# Editing a nanobody against a gamma-butyrobetaine hydroxylase-like domain

The target was a gamma-butyrobetaine hydroxylase-like N-terminal domain-containing protein from Planctomycetia.

Target sequence: MALSLDRIEGTTMTPSAINRHDDIKQLQVVWPDGLDVMVSYRQVRLECHCAHCVDEWTGKPLLDPDTVPLDVAIEKLELRGNYAIKISWTDGHDTGLYTWTRLAEITRNDDSSTI

Starting nanobody, numbered sequentially and not by an antibody scheme: QVQLQESGGGLVQAGGSLRLSCAASGNTSNIDFMGWYRQAPGKERELVASIFRSGRTEYADSVKGRFTISRDNAKNTVYLQMNSLKPEDTAVYYCAARVAWSSGSSGDSINIKWYWGQGTQVTVSS

Co-folded model of the target and the binder:
Amino acid sequence: MALSLDRIEGTTMTPSAINRHDDIKQLQVVWPDGLDVMVSYRQVRLECHCAHCVDEWTGKPLLDPDTVPLDVAIEKLELRGNYAIKISWTDGHDTGLYTWTRLAEITRNDDSSTI
Amino acid sequence: QVQLQESGGGLVQAGGSLRLSCAASGNTSNIDFMGWYRQAPGKERELVASIFRSGRTEYADSVKGRFTISRDNAKNTVYLQMNSLKPEDTAVYYCAARVAWSSGSSGDSINIKWYWGQGTQVTVSS
Repeated sequence: MALSLDRIEGTTMTPSAINRHDDIKQLQVVWPDGLDVMVSYRQVRLECHCAHCVDEWTGKPLLDPDTVPLDVAIEKLELRGNYAIKISWTDGHDTGLYTWTRLAEITRNDDSSTI
Repeated sequence: QVQLQESGGGLVQAGGSLRLSCAASGNTSNIDFMGWYRQAPGKERELVASIFRSGRTEYADSVKGRFTISRDNAKNTVYLQMNSLKPEDTAVYYCAARVAWSSGSSGDSINIKWYWGQGTQVTVSS
């Protein structure tokens, strides 16, 4: 069983910077290995894994994408402990906790269905 | 710009004790976390013990009751007292410090910088 504090380098990195770009509604995540990724606020919001967005028991999505505004934005970005950020969204959703592992999944695997 | 200097590693027999030290220098006022990590050959680096600016401490289950992290604020130094050492404690031990800050009243950005020492070898012989 791995500890839940921080993962070592090589499996999960800690970002070196996380920046809001509100004018274009994108979150920039900069990684220590030089990867610098822009990801839309709506994509990050749709990929929330809190208990309101994903069924804890089955893993099935609970969030209806049609309920997330196209112009959803970040109200507040907070560092939580040594392992995550919390994002408060303009649609009123404020239970979104994104671990470094989750951010890596979002930013290093975002080549999927946006085509 | 934080430099970390580790000392205190070495060879010790099982059941013995060692005390590791990590002295921080440079721009240390924004350090909000210091910790000890270890990495054995062929294994992932793991957190061993941590101390937050508040003084709160946390330990890996494998070392609870045997290891104690402490801090001397006057010297900007963190210690790891390691008692009842076992061969499975053999690893390179790394000191780490985190500097983190955010800008703007609503968190326009979060910046996270980790600083690492060069590592100190701890070898526990049976």

All structures here were computed, and each effect on binding is a prediction from the modelled interface, not a measurement.

## The CDR3 loop

Round 1 tried I110L in the nanobody's CDR3, and the predicted effect was negative. Leucine keeps the size and hydrophobicity of isoleucine while moving its branch point. Neither design docked convincingly, so there were no reliable contacts to explain the difference. The starting sequence remained the reference, the best design so far.

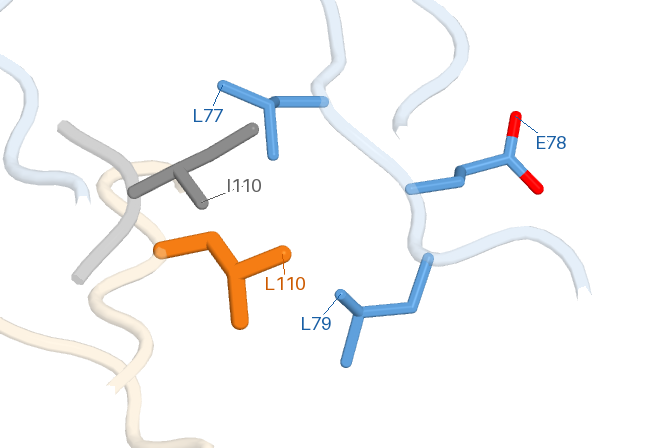
I110L near target L77, E78 and L79, with the old binder laid onto the new pose; in close-ups the old side chain is gray, the new one orange and target residues blue. Here and below, any dashes link polar atoms that lie close in one sampled model; some don't hold up in repeat predictions, and the text doesn't count them.

In round 2, G107L in the same loop scored below the reference. Replacing glycine adds bulk and restricts the backbone, but with the binder's placement still uncertain, neither change could be tied to the result.

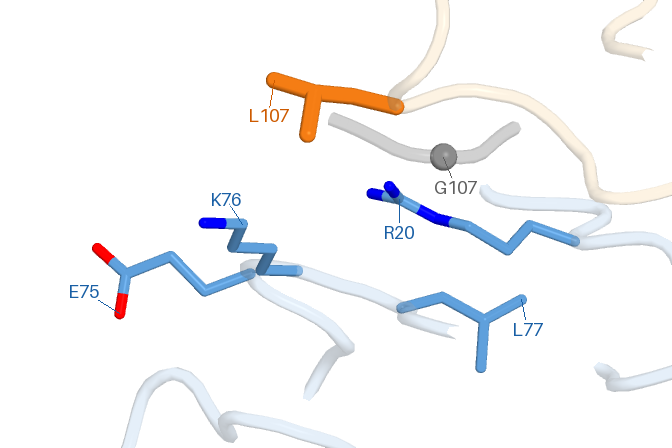
G107L with target R20, E75, K76 and L77.

Round 3 combined E58M in CDR2 with A100I and S106Y in CDR3, and predicted affinity fell. The added hydrophobic surface did not settle the nanobody onto any site, and all three edits were dropped.

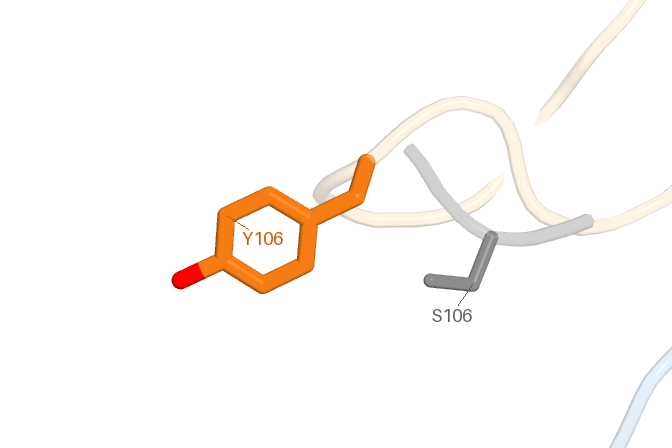
S106Y, with the old binder laid onto the new pose and no target residue close enough to draw.

Round 4 made the CDR3 edit S109N, which was predicted to be strongly beneficial. For the first time the complex had a well-defined pose. Binder N109 lay against target N19 and hydrogen-bonded to the backbone of target R20. Asparagine reaches farther than serine and offers both a donor and an acceptor, which plausibly helped it anchor the loop along this strand. This design became the reference.

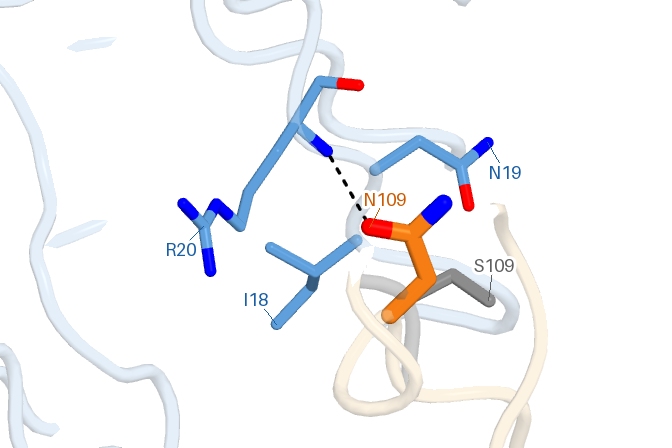
S109N with target I18, N19 and R20.

With D108Y, N109H and I110V together in round 5, predicted affinity fell sharply. In the reference, binder D108 formed a salt bridge with target R20, packed against R20 and L77, and hydrogen-bonded to the L77 backbone. Binder I110 made a main-chain hydrogen bond with target I18 and rested on E78 and L79. The edits removed the acid, replaced the N109 amide with a ring and shortened the hydrophobic side chain. The pose became unreliable, though no one edit could be blamed.

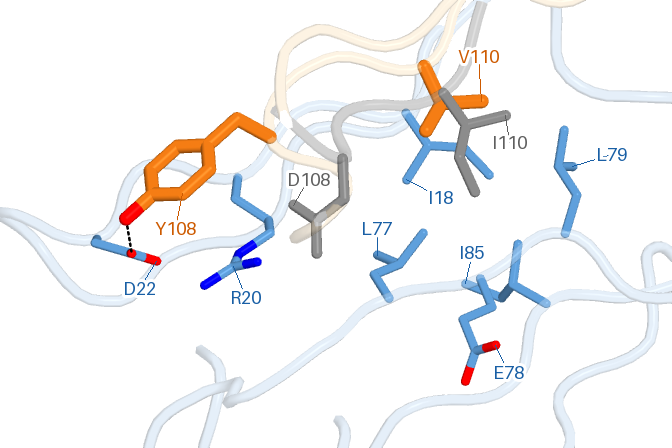
I110V and D108Y with target I18, R20, D22, L77, E78, L79 and I85.

## CDR1, CDR2 and the flanks of CDR3

Round 6 tested E58N alone in CDR2, and the design scored far below the reference. Binder E58 had no persistent contact with the target, yet the variant could no longer be placed with confidence. The contacts do not explain this loss.

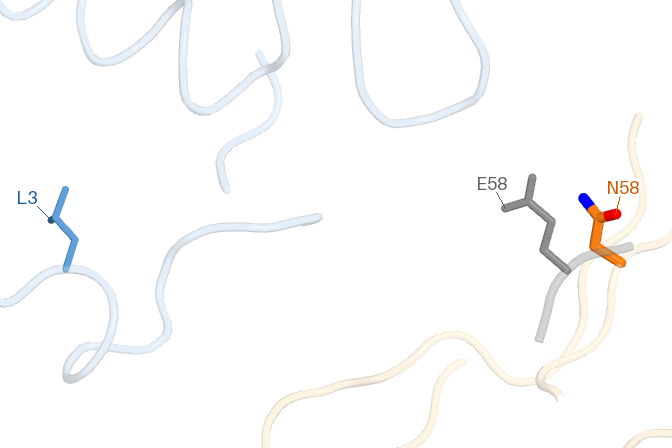
E58N with target L3.

D32H in CDR1, the edit of round 7, was predicted to be very damaging. The aspartate had only grazed target L79, and with histidine the docking became uncertain. Losing the charge or adding a ring may have disturbed the neighbouring loops, but so light a contact explains little.

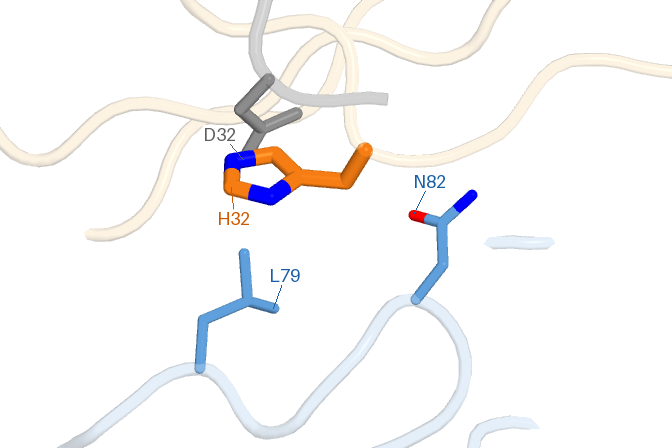
D32H with target L79 and N82.

Round 8 introduced R98M at the base of CDR3, and the predicted effect was positive. The arginine had hydrogen-bonded to the backbone of target G81. Methionine gave up that bond and packed against target N82, which binder W114 now touched as well. A flexible, uncharged side chain may have let this target loop nestle in without the cost of partly burying a charge. M98 was carried forward.

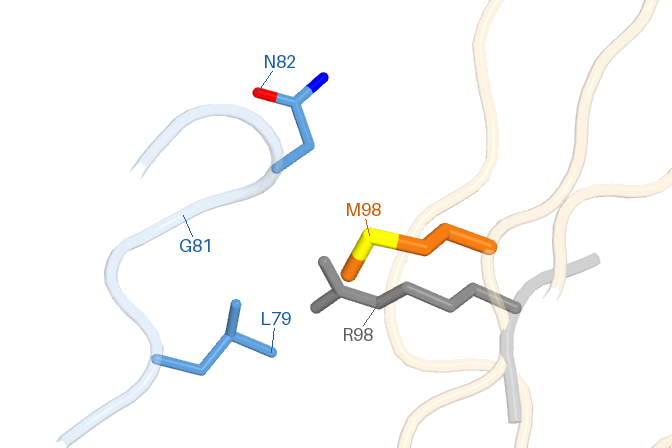
R98M with target L79, G81 and N82.

In round 9, E58N, A100V and S106R were applied together, and predicted affinity rose. Binder V100 packed against target L79, which alanine had hardly reached, a natural pairing of two aliphatic side chains. Binder R106 lay against target R20 as serine had, although it brought two positive charges close together. Binder N58 still had no steady partner, and binder I110 lost its contact with target I85.

The valine is an appealing explanation, but it was not tested separately. All three edits entered the reference, including E58N, which had been predicted to be so damaging alone in an earlier background.

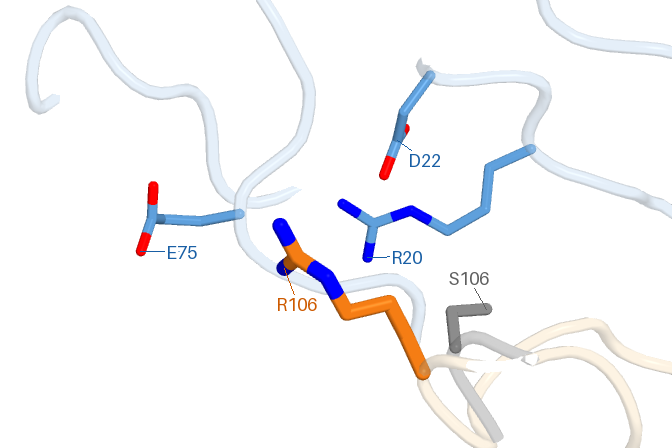
S106R with target R20, D22 and E75.

## Around target N82 and T14

Round 10 brought F33S in CDR1, F52L in CDR2 and W114Y in CDR3, and the set was predicted to be advantageous. All three original aromatic residues had pressed on target N82. Afterwards binder S33 only brushed it, L52 kept the packing against target G81 and N82, and Y114 kept the packing against target T14 while losing both the N82 contact and tryptophan's hydrogen bond to T14.

Meanwhile, binder S50 gained a hydrogen bond to target N82. Thinning the surrounding rings may have let that amide reach a polar partner, although the credit belongs to the set. This became the new reference.

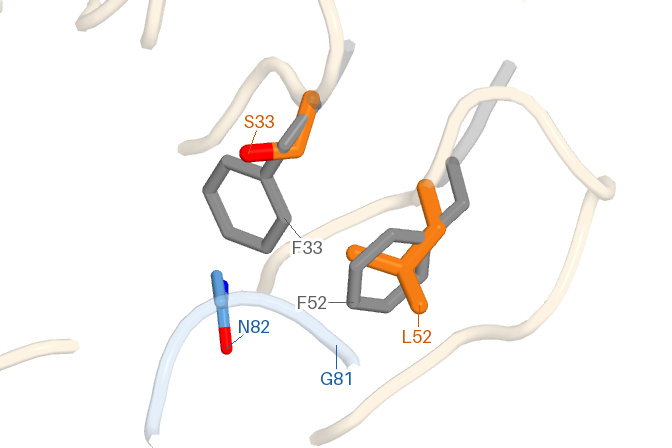
F52L and F33S with target G81 and N82.

The round 11 edits, L52F, I112T and Y114G, had a strongly negative predicted effect. The restored phenylalanine touched target N82 but not G81. Binder I112 had packed against target T14 and the helix residue W100; threonine lost both contacts, though it kept the main-chain bond to target S16 and added a hydrogen bond to the backbone of target P15. G114 had no lasting contact, and the bond from binder S50 to N82 disappeared. The new hydrogen bond apparently could not make up for these combined losses.

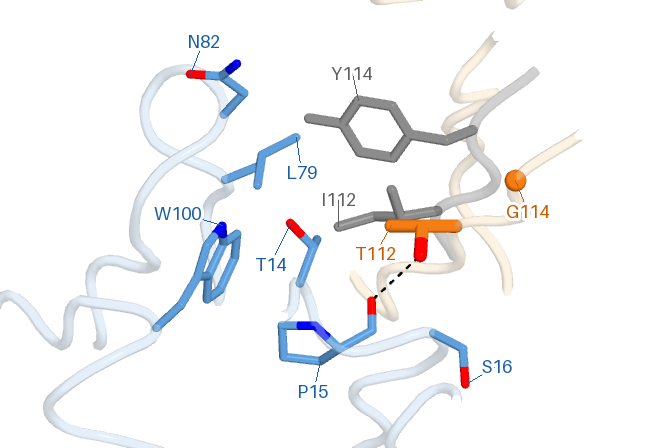
I112T and Y114G with target T14, P15, S16, L79, N82 and W100.

## Along the target strand from S16 to R20

Round 12 changed one CDR3 residue, N111R, and predicted affinity dropped steeply. The asparagine had only skimmed target S16, A17 and N19, whereas arginine packed against A17 and hydrogen-bonded to N19. Locally that looked like a gain, but the rest of the loop rearranged. Binder R106 traded its packing on target R20 for hydrogen bonds with R20, E75 and L77, and binder D108 lost both its packing and its hydrogen bond with L77. The long side chain probably pulled CDR3 out of a better arrangement.

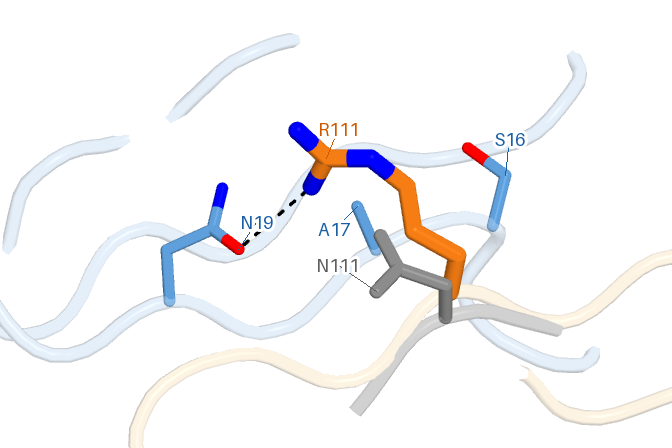
N111R with target S16, A17 and N19.

In round 13, S50P, R106G and I110P were predicted to be highly deleterious, and no dependable pose remained. In the reference, binder R106 had a salt bridge with target D22, which glycine cannot make. Proline at binder position 50 removed the hydroxyl available to target N82. At position 110 it replaced a residue that packed across target L77, E78 and L79 and paired with the I18 backbone, and proline has no amide hydrogen for strand pairing. Any of these could have contributed.

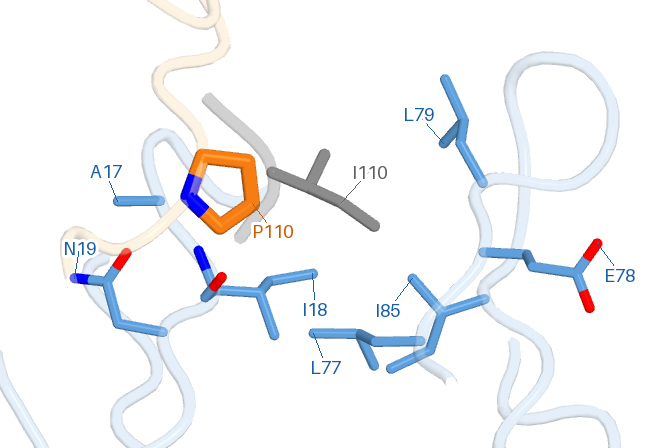
I110P with target A17, I18, N19, L77, E78, L79 and I85, the variant laid onto the earlier design's pose.

## The ends of the CDR3 contact and the adjoining CDR2

Round 14 tried Y114D alone, and it scored below the reference. Tyrosine had packed against target T14, while the short, charged aspartate made only a glancing contact. The hydrogen bond between binder S50 and target N82 was also lost, as it had been in the set containing Y114G. The ring may therefore both cover T14 and help hold the neighbouring contacts in position.

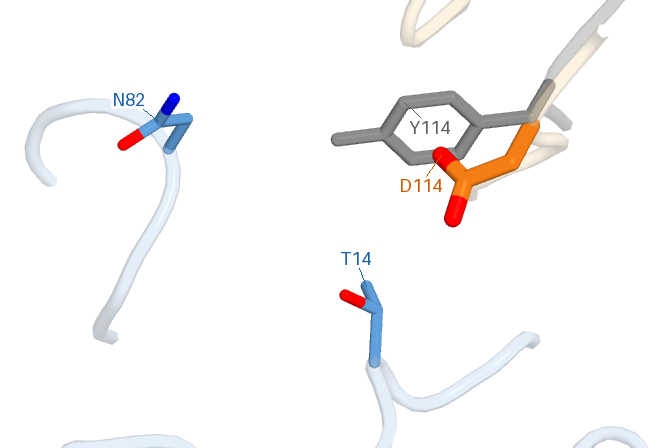
Y114D with target T14 and N82.

R106K, N109W and Y114N made up round 15, and their predicted effect was strongly negative. Lysine kept the charge that had paired with target D22, but tryptophan put a bulky ring where binder N109 had bonded to the target R20 backbone, and asparagine removed the ring that covered target T14. The binder lost its defined placement. The N109 change is a reasonable suspect given round 4, but it was not isolated here.

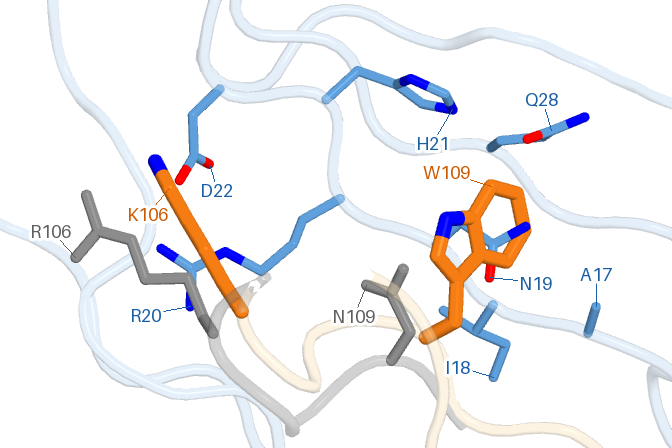
N109W and R106K with target A17, I18, N19, R20, H21, D22 and Q28, the variant laid onto the earlier design's pose.

For round 16 the edit was L52I in CDR2, which was predicted to be neutral. Isoleucine packed against target G81 and N82 just as leucine had, suggesting that this spot accepts either branching pattern at this size. The reference kept L52.

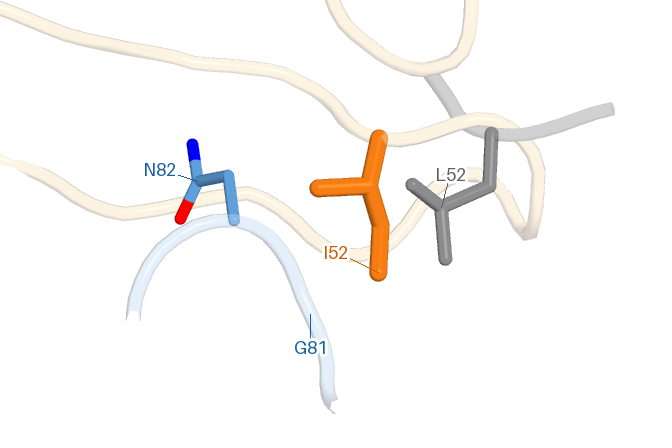
L52I with target G81 and N82.

Round 17 combined S50L, M98T and I110R, and the design scored far below the reference, without a trustworthy pose. Leucine could not reproduce the hydrogen bond from binder S50 to target N82, and threonine was shorter than the methionine that had packed there. Arginine at binder position 110 might pair with target E78, but it would also bring a charge between target L77 and L79. The separate costs could not be resolved.

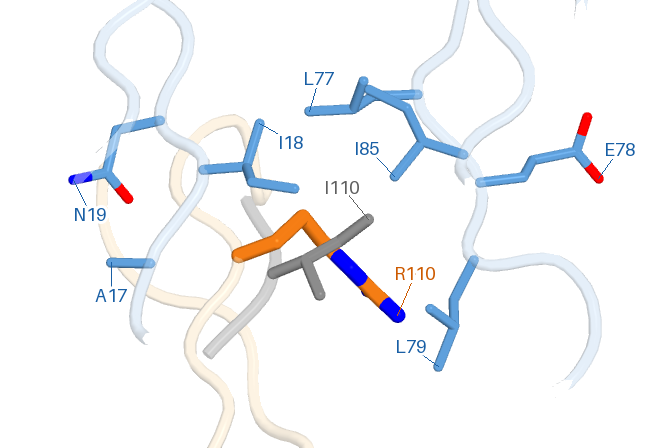
I110R with target A17, I18, N19, L77, E78, L79 and I85, the variant laid onto the earlier design's pose.

In round 18, S33D, I110T and Y114F were predicted to be severely damaging, and the docking was again uncertain. Aspartate added a charge where binder S33 had lightly touched target N82. Phenylalanine kept the ring that had rested on target T14 but lacked its hydroxyl. Threonine made binder position 110 smaller and more polar, probably a poorer match for target L77 and L79, though all three edits remain possible causes.

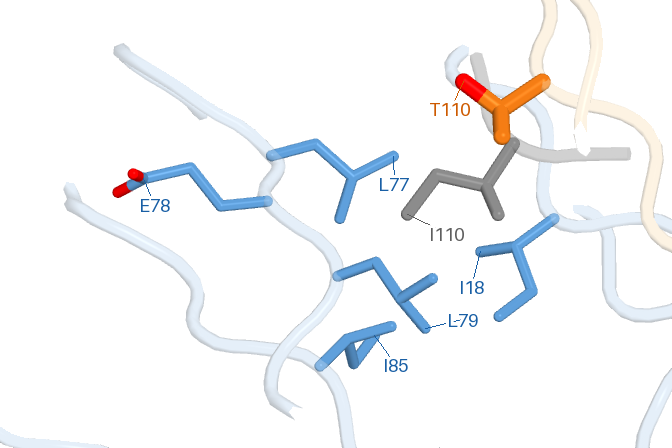
I110T with target I18, L77, E78, L79 and I85, the variant laid onto the earlier design's pose.

## What the target wants from a binder

The best design overall was the reference from round 10, carrying F33S, F52L, E58N, R98M, A100V, S106R, S109N and W114Y. It scored far above the start and had a confidently predicted interface.

Final sequence: QVQLQESGGGLVQAGGSLRLSCAASGNTSNIDSMGWYRQAPGKERELVASILRSGRTNYADSVKGRFTISRDNAKNTVYLQMNSLKPEDTAVYYCAAMVVWSSGSRGDNINIKYYWGQGTQVTVSS

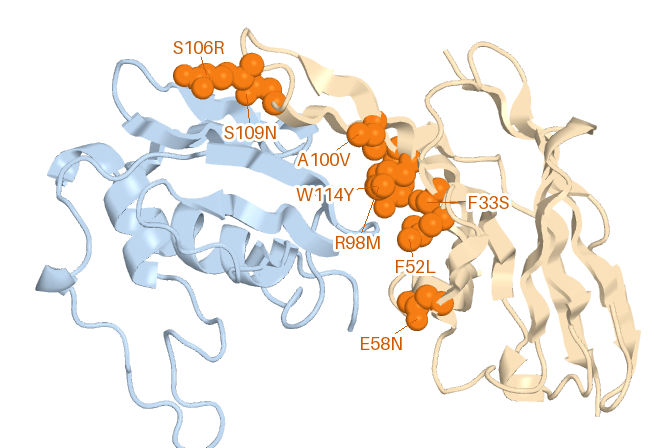
The final complex, with the target pale blue, the binder pale orange and side chains that differ from the start as orange spheres.

The predictions favor a CDR3 that runs along the target strand from S16 to R20, with binder I110 and I112 pairing backbone to backbone with target I18 and S16. Asparagine at binder position 109, bonded to the target R20 backbone, has the strongest single-edit support. Beside it, the models favor an acid at 108 for target R20 and accommodate arginine at 106 near target D22.

Hydrophobic packing completes this surface: binder I110 on target L77 to L79, V100 on target L79, I112 on target T14 and W100, and the ring of Y114 on target T14. Around target G81 and N82, the predictions favor uncharged side chains of modest size, with methionine at binder position 98, leucine or isoleucine at 52, and serine at 50 as a hydrogen-bond partner.

They argue against arginine at binder position 111, aspartate at 114 and histidine at 32. Every design that replaced I110 or N109 also scored lower, although most carried other edits too. Above all, the predictions favor preserving the arrangement of the whole loop, since extra local contacts did not pay when neighbouring ones were lost.